The target is a response regulatory domain-containing protein.

Target sequence: MKKVFTTGQVAKICKVAPRTVSKWFDSGRLRGYRIPGSQDRRIPREHLLRFLKEHGMPLGDLEAEVYNKILVVGADAPLQAVLRDHLREGDDFRIETAASGFEAGIRAESFHPDCIIIDMALGRIEAGQIAQNLRKSPDHQSTILLALTSDEPGEETFNLGFNDGFKKPFDGALLAERIRRLISQKKSDEP

Starting binder sequence: SEEEERRETAAWNRRMGEKMLPFFRAAKNEKMLRMAKALFREKARNRPGIPLTPELEEVIALLEIPDEETDYEAVIAAAERLLKAAQ

Structure prediction before any mutation:
Amino acid sequence: MKKVFTTGQVAKICKVAPRTVSKWFDSGRLRGYRIPGSQDRRIPREHLLRFLKEHGMPLGDLEAEVYNKILVVGADAPLQAVLRDHLREGDDFRIETAASGFEAGIRAESFHPDCIIIDMALGRIEAGQIAQNLRKSPDHQSTILLALTSDEPGEETFNLGFNDGFKKPFDGALLAERIRRLISQKKSDEP
Amino acid sequence: SEEEERRETAAWNRRMGEKMLPFFRAAKNEKMLRMAKALFREKARNRPGIPLTPELEEVIALLEIPDEETDYEAVIAAAERLLKAAQ
């Protein structure tokens, strides 16, 4: 993950001339520092993300660094609505859905979710197969898996490879906080 | 360099073939086949600026055929050729 950008790299991301980025930097709107000696400008990642969000600019390839992407599998329409409501899509979550394990595989390849929430009403065999397939894929093996269960989640849920589980009906605020925590821990554990 | 470009092309083509085959082989009905096709059509349209090999051109052409007219066995065979050529 790239931590610091040059003005040229920011210009490519924002699709503007490098001189425009220099003006943003020199005016203080895009915060950063200069390398001692050469005086080359450096823009830390966090400052760039804040700048883009504050000015309503497209994030482009940086979208994955700003939003927590959630794939909801096997949930019916009422449950999907409840999840969207509690996760407050538009804040820091982006939500897509899948009705089956096959569709979940398709969405994993197109959406690249940070977290997959599986309603266990889908079935233990199909849910287990999703977890197994993800853990075998180098692109997805660290994806956070959460189960929504009809009974209190037990040891068998964790044995299937889930990171956590929530009994339905669940507290949406607690779910959202847990998702953010698990994703944050995953990102901080990466070198 | 020309050698680096060939390596990048082979790697991308290999990944494309490796990802395509499990989805098309696992699809159990027309709806699933169309979903897999749409996914890989989009990946092909968003490919990096790599040179097109004949095997990749064949895959792209098949992915662009309308759903109703698509021979999915031909798609699988083209993906197999793509993967073989990229090894």

All structures and outcomes described here are computed by a structure prediction model rather than measured, and real binding may differ.

## Round 1: F23I

The substitution F23I falls in the binder's first helix, where the Phe23 ring lies against target Phe102, Gly105, Ile106 and Glu109. It is predicted to be damaging, and the starting sequence remains the working design. Ile23 reaches only Phe102. Isoleucine is also hydrophobic, but it is shorter and branches near the backbone, so it probably cannot cover the surface that a flat ring spans over the small Gly105.

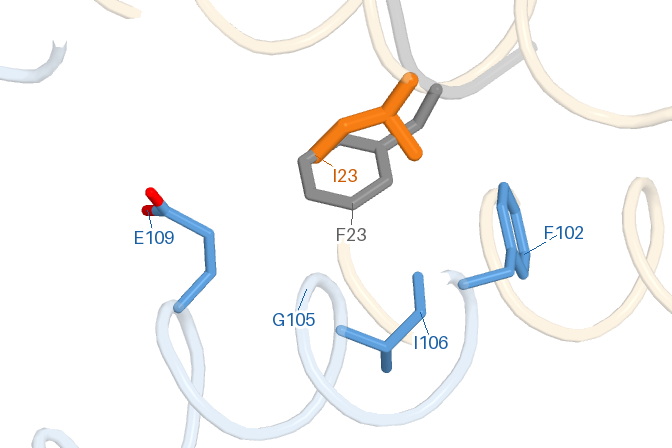
F23I is shown with target Phe102, Gly105, Ile106 and Glu109, with the old side chain in gray, the new one in orange and target residues in blue. The close-ups each come from a single predicted structure, whose polar contacts are dashed; the description keeps to bonds found in a majority of the models.

## Round 2: K43L

Lys43, in the binder's second helix, forms a salt bridge with target Glu109 and a hydrogen bond to its backbone. With K43L, the modelled interaction is essentially unchanged, and the working design keeps lysine. Leu43 makes neither bond and only grazes Glu109. These polar contacts may be worth little because water competes for them, and because binder Lys19 also pairs with Glu109.

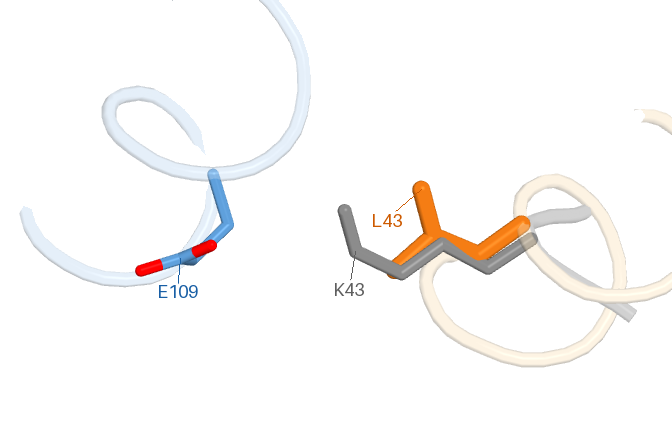
K43L is shown beside target Glu109.

## Round 3: M32E

M32E replaces a methionine in the second helix that rests against target Phe102. The substitution is predicted to be advantageous, and the variant becomes the working design. Glu32 still lies against Phe102, so the contacts do not explain the gain. One possibility is that its methylene groups maintain the packing while its carboxylate faces water. Glutamate is also generally favorable near the start of a helix.

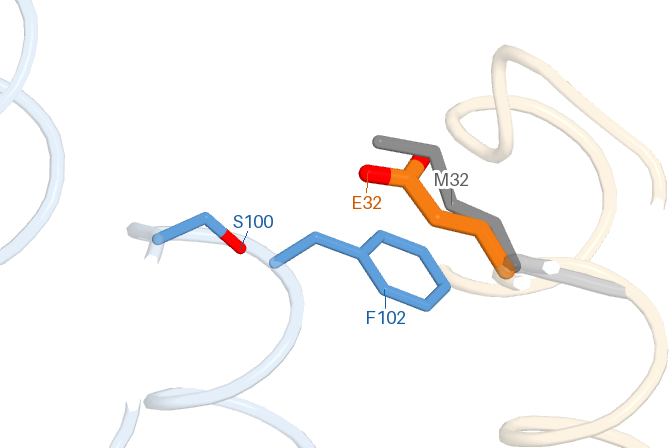
M32E is shown with target Ser100 and Phe102.

## Round 4: P48G

Pro48 sits in a binder loop and has no consistent contact with the target. P48G is predicted to be harmless but brings no gain, so it is not carried forward. Gly48 likewise stays clear of the target. Exchanging the most constrained residue for the most flexible one seems to matter little at this distance from the interface.

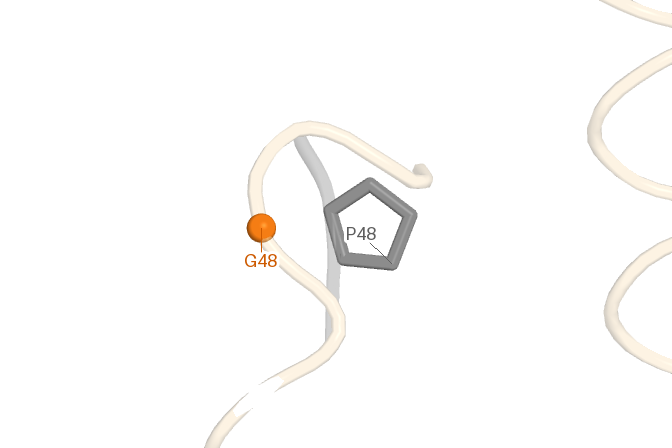
P48G is shown in its loop, with no target residue near enough to draw.

## Round 5: A36R

A36R puts a long, charged side chain in the second helix, where the alanine methyl group lightly brushes target Phe102 and Ile106. The modelled interaction gets much weaker, and Ala36 is retained. The variant cannot be placed on the target with confidence, so its contacts are unknown. A likely explanation is that arginine is too large for the space beside these hydrophobic residues, which also offer no partner for its charge.

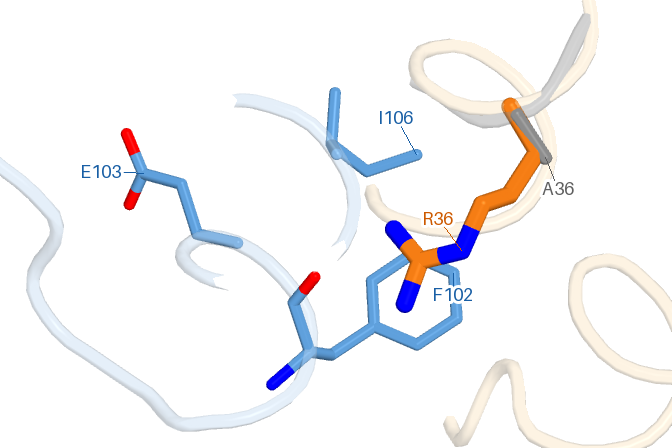
A36R is shown with target Phe102, Glu103 and Ile106, with the variant overlaid on the earlier design's pose.

## Round 6: F23S

In F23S, a small hydroxyl-bearing residue replaces the binder ring that covers target Phe102, Gly105, Ile106 and Glu109. This is predicted to be highly harmful, and the working design stays as it is. No reliable bound arrangement emerges for the variant. Serine lacks both the reach and the nonpolar surface of phenylalanine, and so probably leaves the center of the interface unfilled.

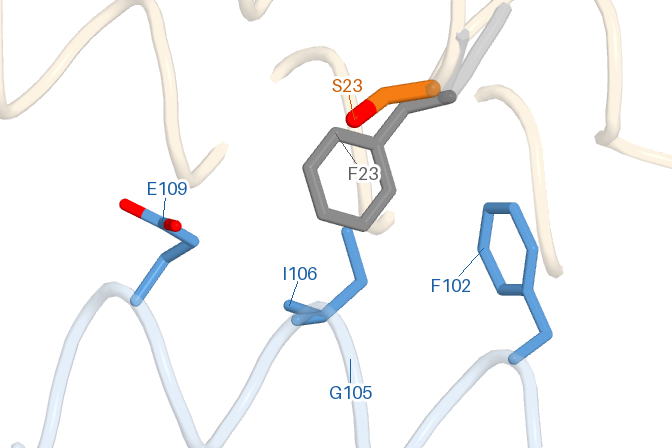
F23S is shown with target Phe102, Gly105, Ile106 and Glu109.

## Round 7: A61R

Ala61 belongs to the binder's third helix and does not engage the target. A61R is predicted to be helpful, and it joins M32E in the working design. Arg61 makes no lasting target contact either, leaving the improvement without a direct structural explanation. Arginine might stabilize this glutamate-rich helix or shift the binder's overall charge favorably, but both ideas are conjecture.

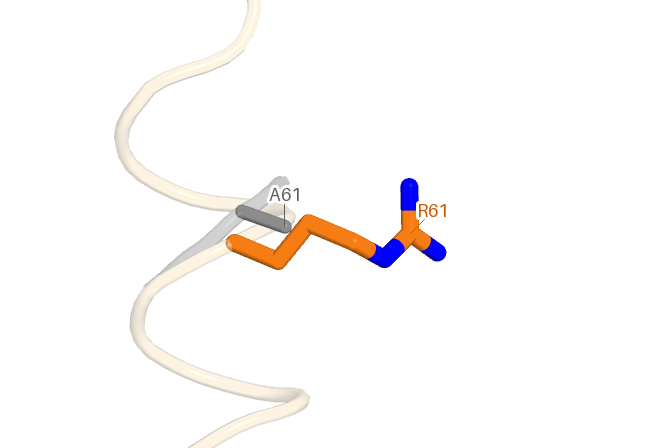
A61R is shown in the third helix, with no target residue within drawing range.

## Round 8: F23N

F23N places a polar amide where binder Phe23 meets target Phe102, Gly105, Ile106 and Glu109. A much weaker modelled interaction results, and phenylalanine is kept. Asn23 makes only glancing contact with Phe102 and Ile106. Although larger than serine, asparagine is still short, and its amide would give up hydrogen bonds to water with little in return from this largely nonpolar patch.

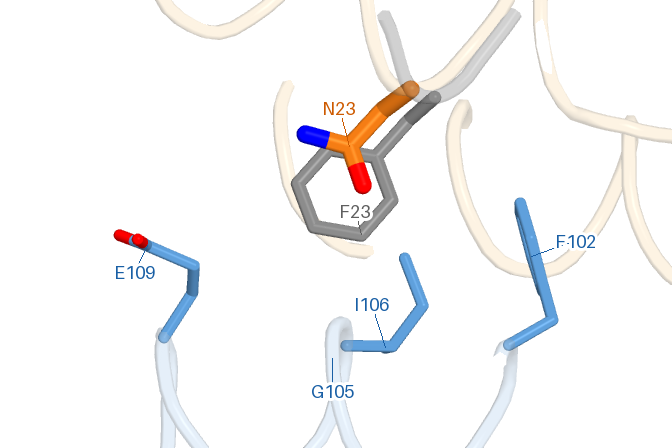
F23N is shown with target Phe102, Gly105, Ile106 and Glu109.

## Round 9: A27P

Binder Ala27, in the loop following the first helix, sits against target Phe102. The substitution A27P is predicted to be severely damaging and is discarded. Pro27 still contacts Phe102, so a lost contact does not account for the result. Proline restricts backbone geometry and has no amide hydrogen to donate, which may distort the turn that positions the two interface helices.

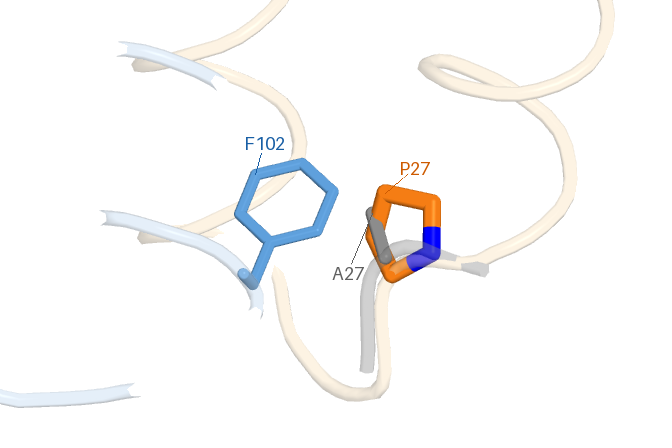
A27P is shown beside target Phe102.

## Round 10: M16F

M16F introduces an aromatic ring in the first helix, at a methionine with no regular target contact. It is predicted to be tolerated, with no clear change in either direction, and the working design retains Met16. Phe16 does not pick up a contact. Added hydrophobic bulk apparently offers nothing where it fails to meet the target.

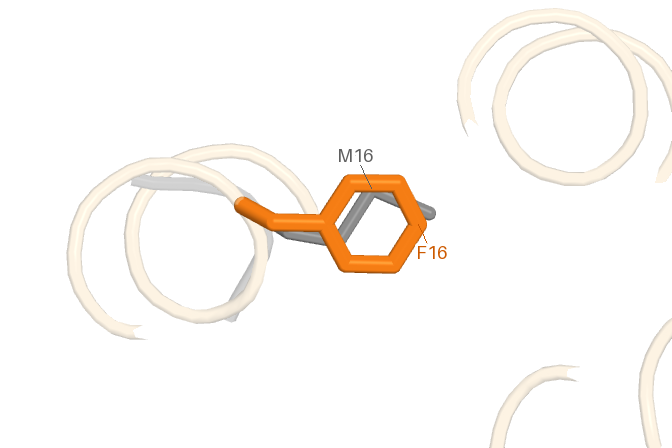
M16F is shown in the first helix, with no target residue close enough to include.

## Round 11: F23I

F23I is now made in the design carrying Glu32 and Arg61, where Phe23 still spans target Phe102, Gly105, Ile106 and Glu109. The modelled interaction gets weaker, as in round 1, and the substitution is dropped. Ile23 again touches only Phe102. Binder Ala26 gains a contact with that same residue, which evidently does not replace the wider coverage of the ring.

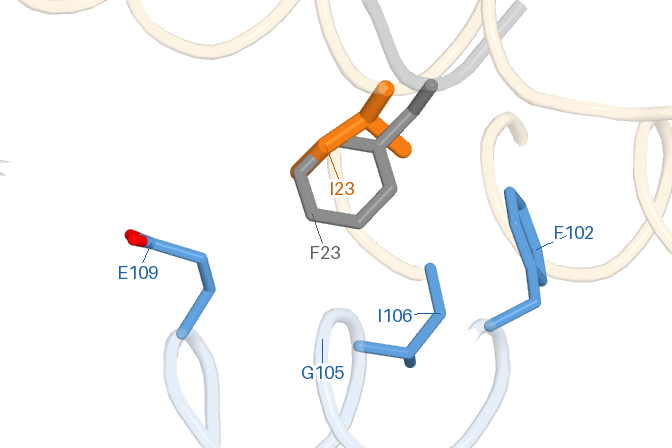
F23I is shown in the updated design with target Phe102, Gly105, Ile106 and Glu109.

## Round 12: L39I

Leu39, in the binder's second helix, lies across target Ile106, Glu109 and Ser110. Exchanging it for its isomer, L39I, is predicted to be harmful, so leucine stays. Ile39 keeps Ile106 and Ser110 but loses Glu109. Since the two residues are equal in size, shape is the likely cause: isoleucine branches closer to the backbone, changing its reach, and is somewhat less suited to a helix.

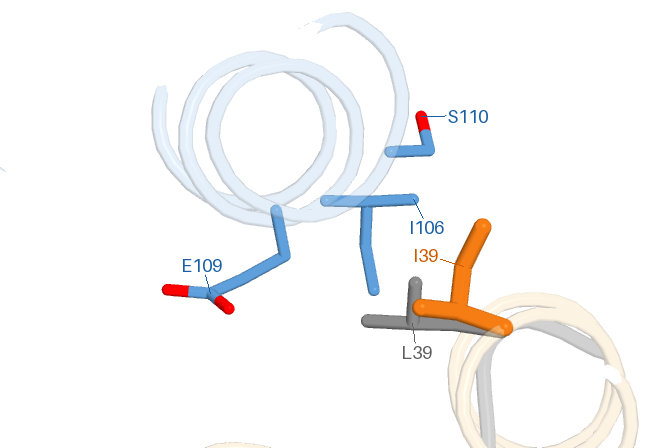
L39I is shown with target Ile106, Glu109 and Ser110.

## Round 13: E32G

E32G removes the binder side chain introduced in round 3, which leans on target Phe102. The prediction is that this is damaging, and Glu32 remains in the working design. Gly32 has only a faint contact with Phe102, while binder Ala26 gains one. Methionine and glutamate both supply a chain of carbons to meet the ring, whereas glycine supplies none and may also loosen the helix.

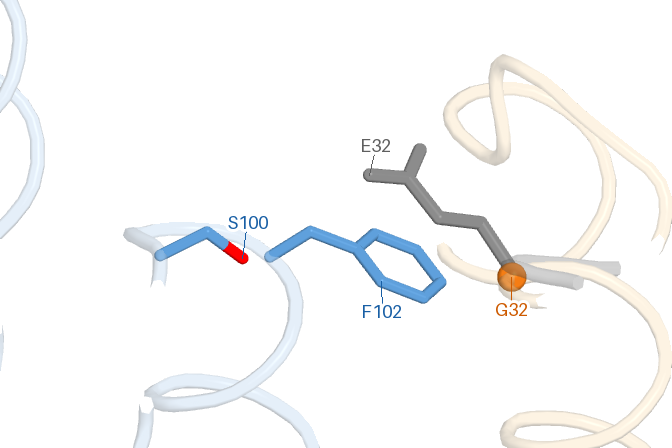
E32G is shown with target Ser100 and Phe102.

## Round 14: K43E

K43E reverses the charge of the binder lysine that bonds to the side chain and backbone of target Glu109. The modelled interaction weakens, and Lys43 is kept. Glu43 no longer holds any contact with the target, and binder Lys19 loses both its packing against Glu109 and its salt bridge with target Asp139. Because neutral leucine is tolerated at position 43, repulsion from Glu109 is a more plausible cause than the loss of the lysine's bonds alone.

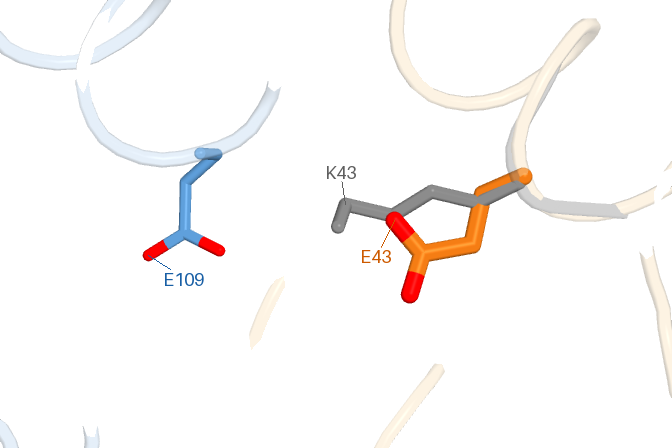
K43E is shown beside target Glu109.

## Round 15: A36I

A36I enlarges the binder alanine that just reaches target Phe102 and Ile106, this time with a nonpolar side chain. It is predicted to be very harmful and is not adopted. Ile36 presses against Phe102, but binder Phe23 and Ala27 lose their contacts with that residue, and Leu39 loses target Ile106. The larger side chain seems to wedge the surfaces apart. Taken with A36R, this points to size as the constraint, regardless of charge.

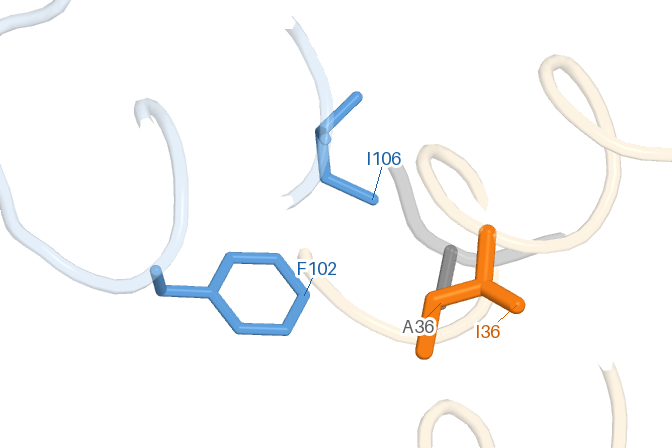
A36I is shown with target Phe102 and Ile106.

## The resulting design

The best design overall carries M32E and A61R.

Final binder sequence: SEEEERRETAAWNRRMGEKMLPFFRAAKNEKELRMAKALFREKARNRPGIPLTPELEEVIRLLEIPDEETDYEAVIAAAERLLKAAQ

Its modelled interaction is much stronger than that of the starting design. The interface is predicted with confidence and involves the same binder positions as at the start.

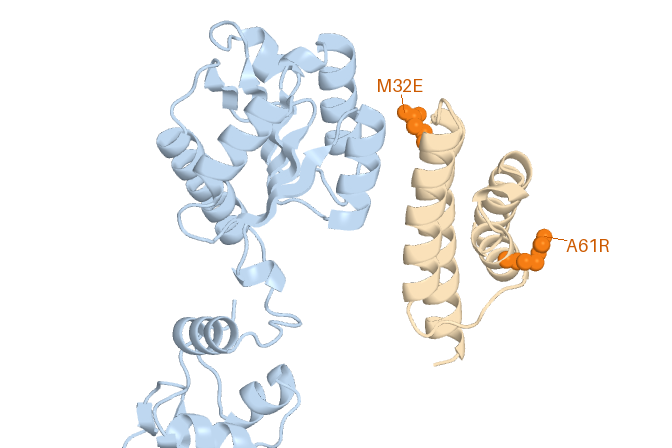
The final complex is shown with the target in pale blue, the binder in pale orange and the side chains that differ from the start as orange spheres.

## What the target wants from a binder

The predictions favor close, nonpolar packing along the target helix bearing Phe102, Gly105 and Ile106. On the binder, they call for a broad aromatic side chain at position 23 and leucine over isoleucine at 39. Position 36 is best kept small, and alanine is preferred to proline at 27. Glutamate is favored at 32 over both methionine and glycine. Met35 contacts target Glu103 and Ile106, but its importance is untested.

Near target Glu109 and Asp139, the predictions favor a positive or neutral binder surface. Lys19, also never substituted, pairs with both acids, while position 43 accepts lysine or leucine. Away from the interface, Arg61 is predicted to help for reasons that remain unclear. The changes to avoid are a smaller or polar residue at 23, proline at 27, glycine at 32, bulk at 36, branching near the backbone at 39 and a negative charge at 43.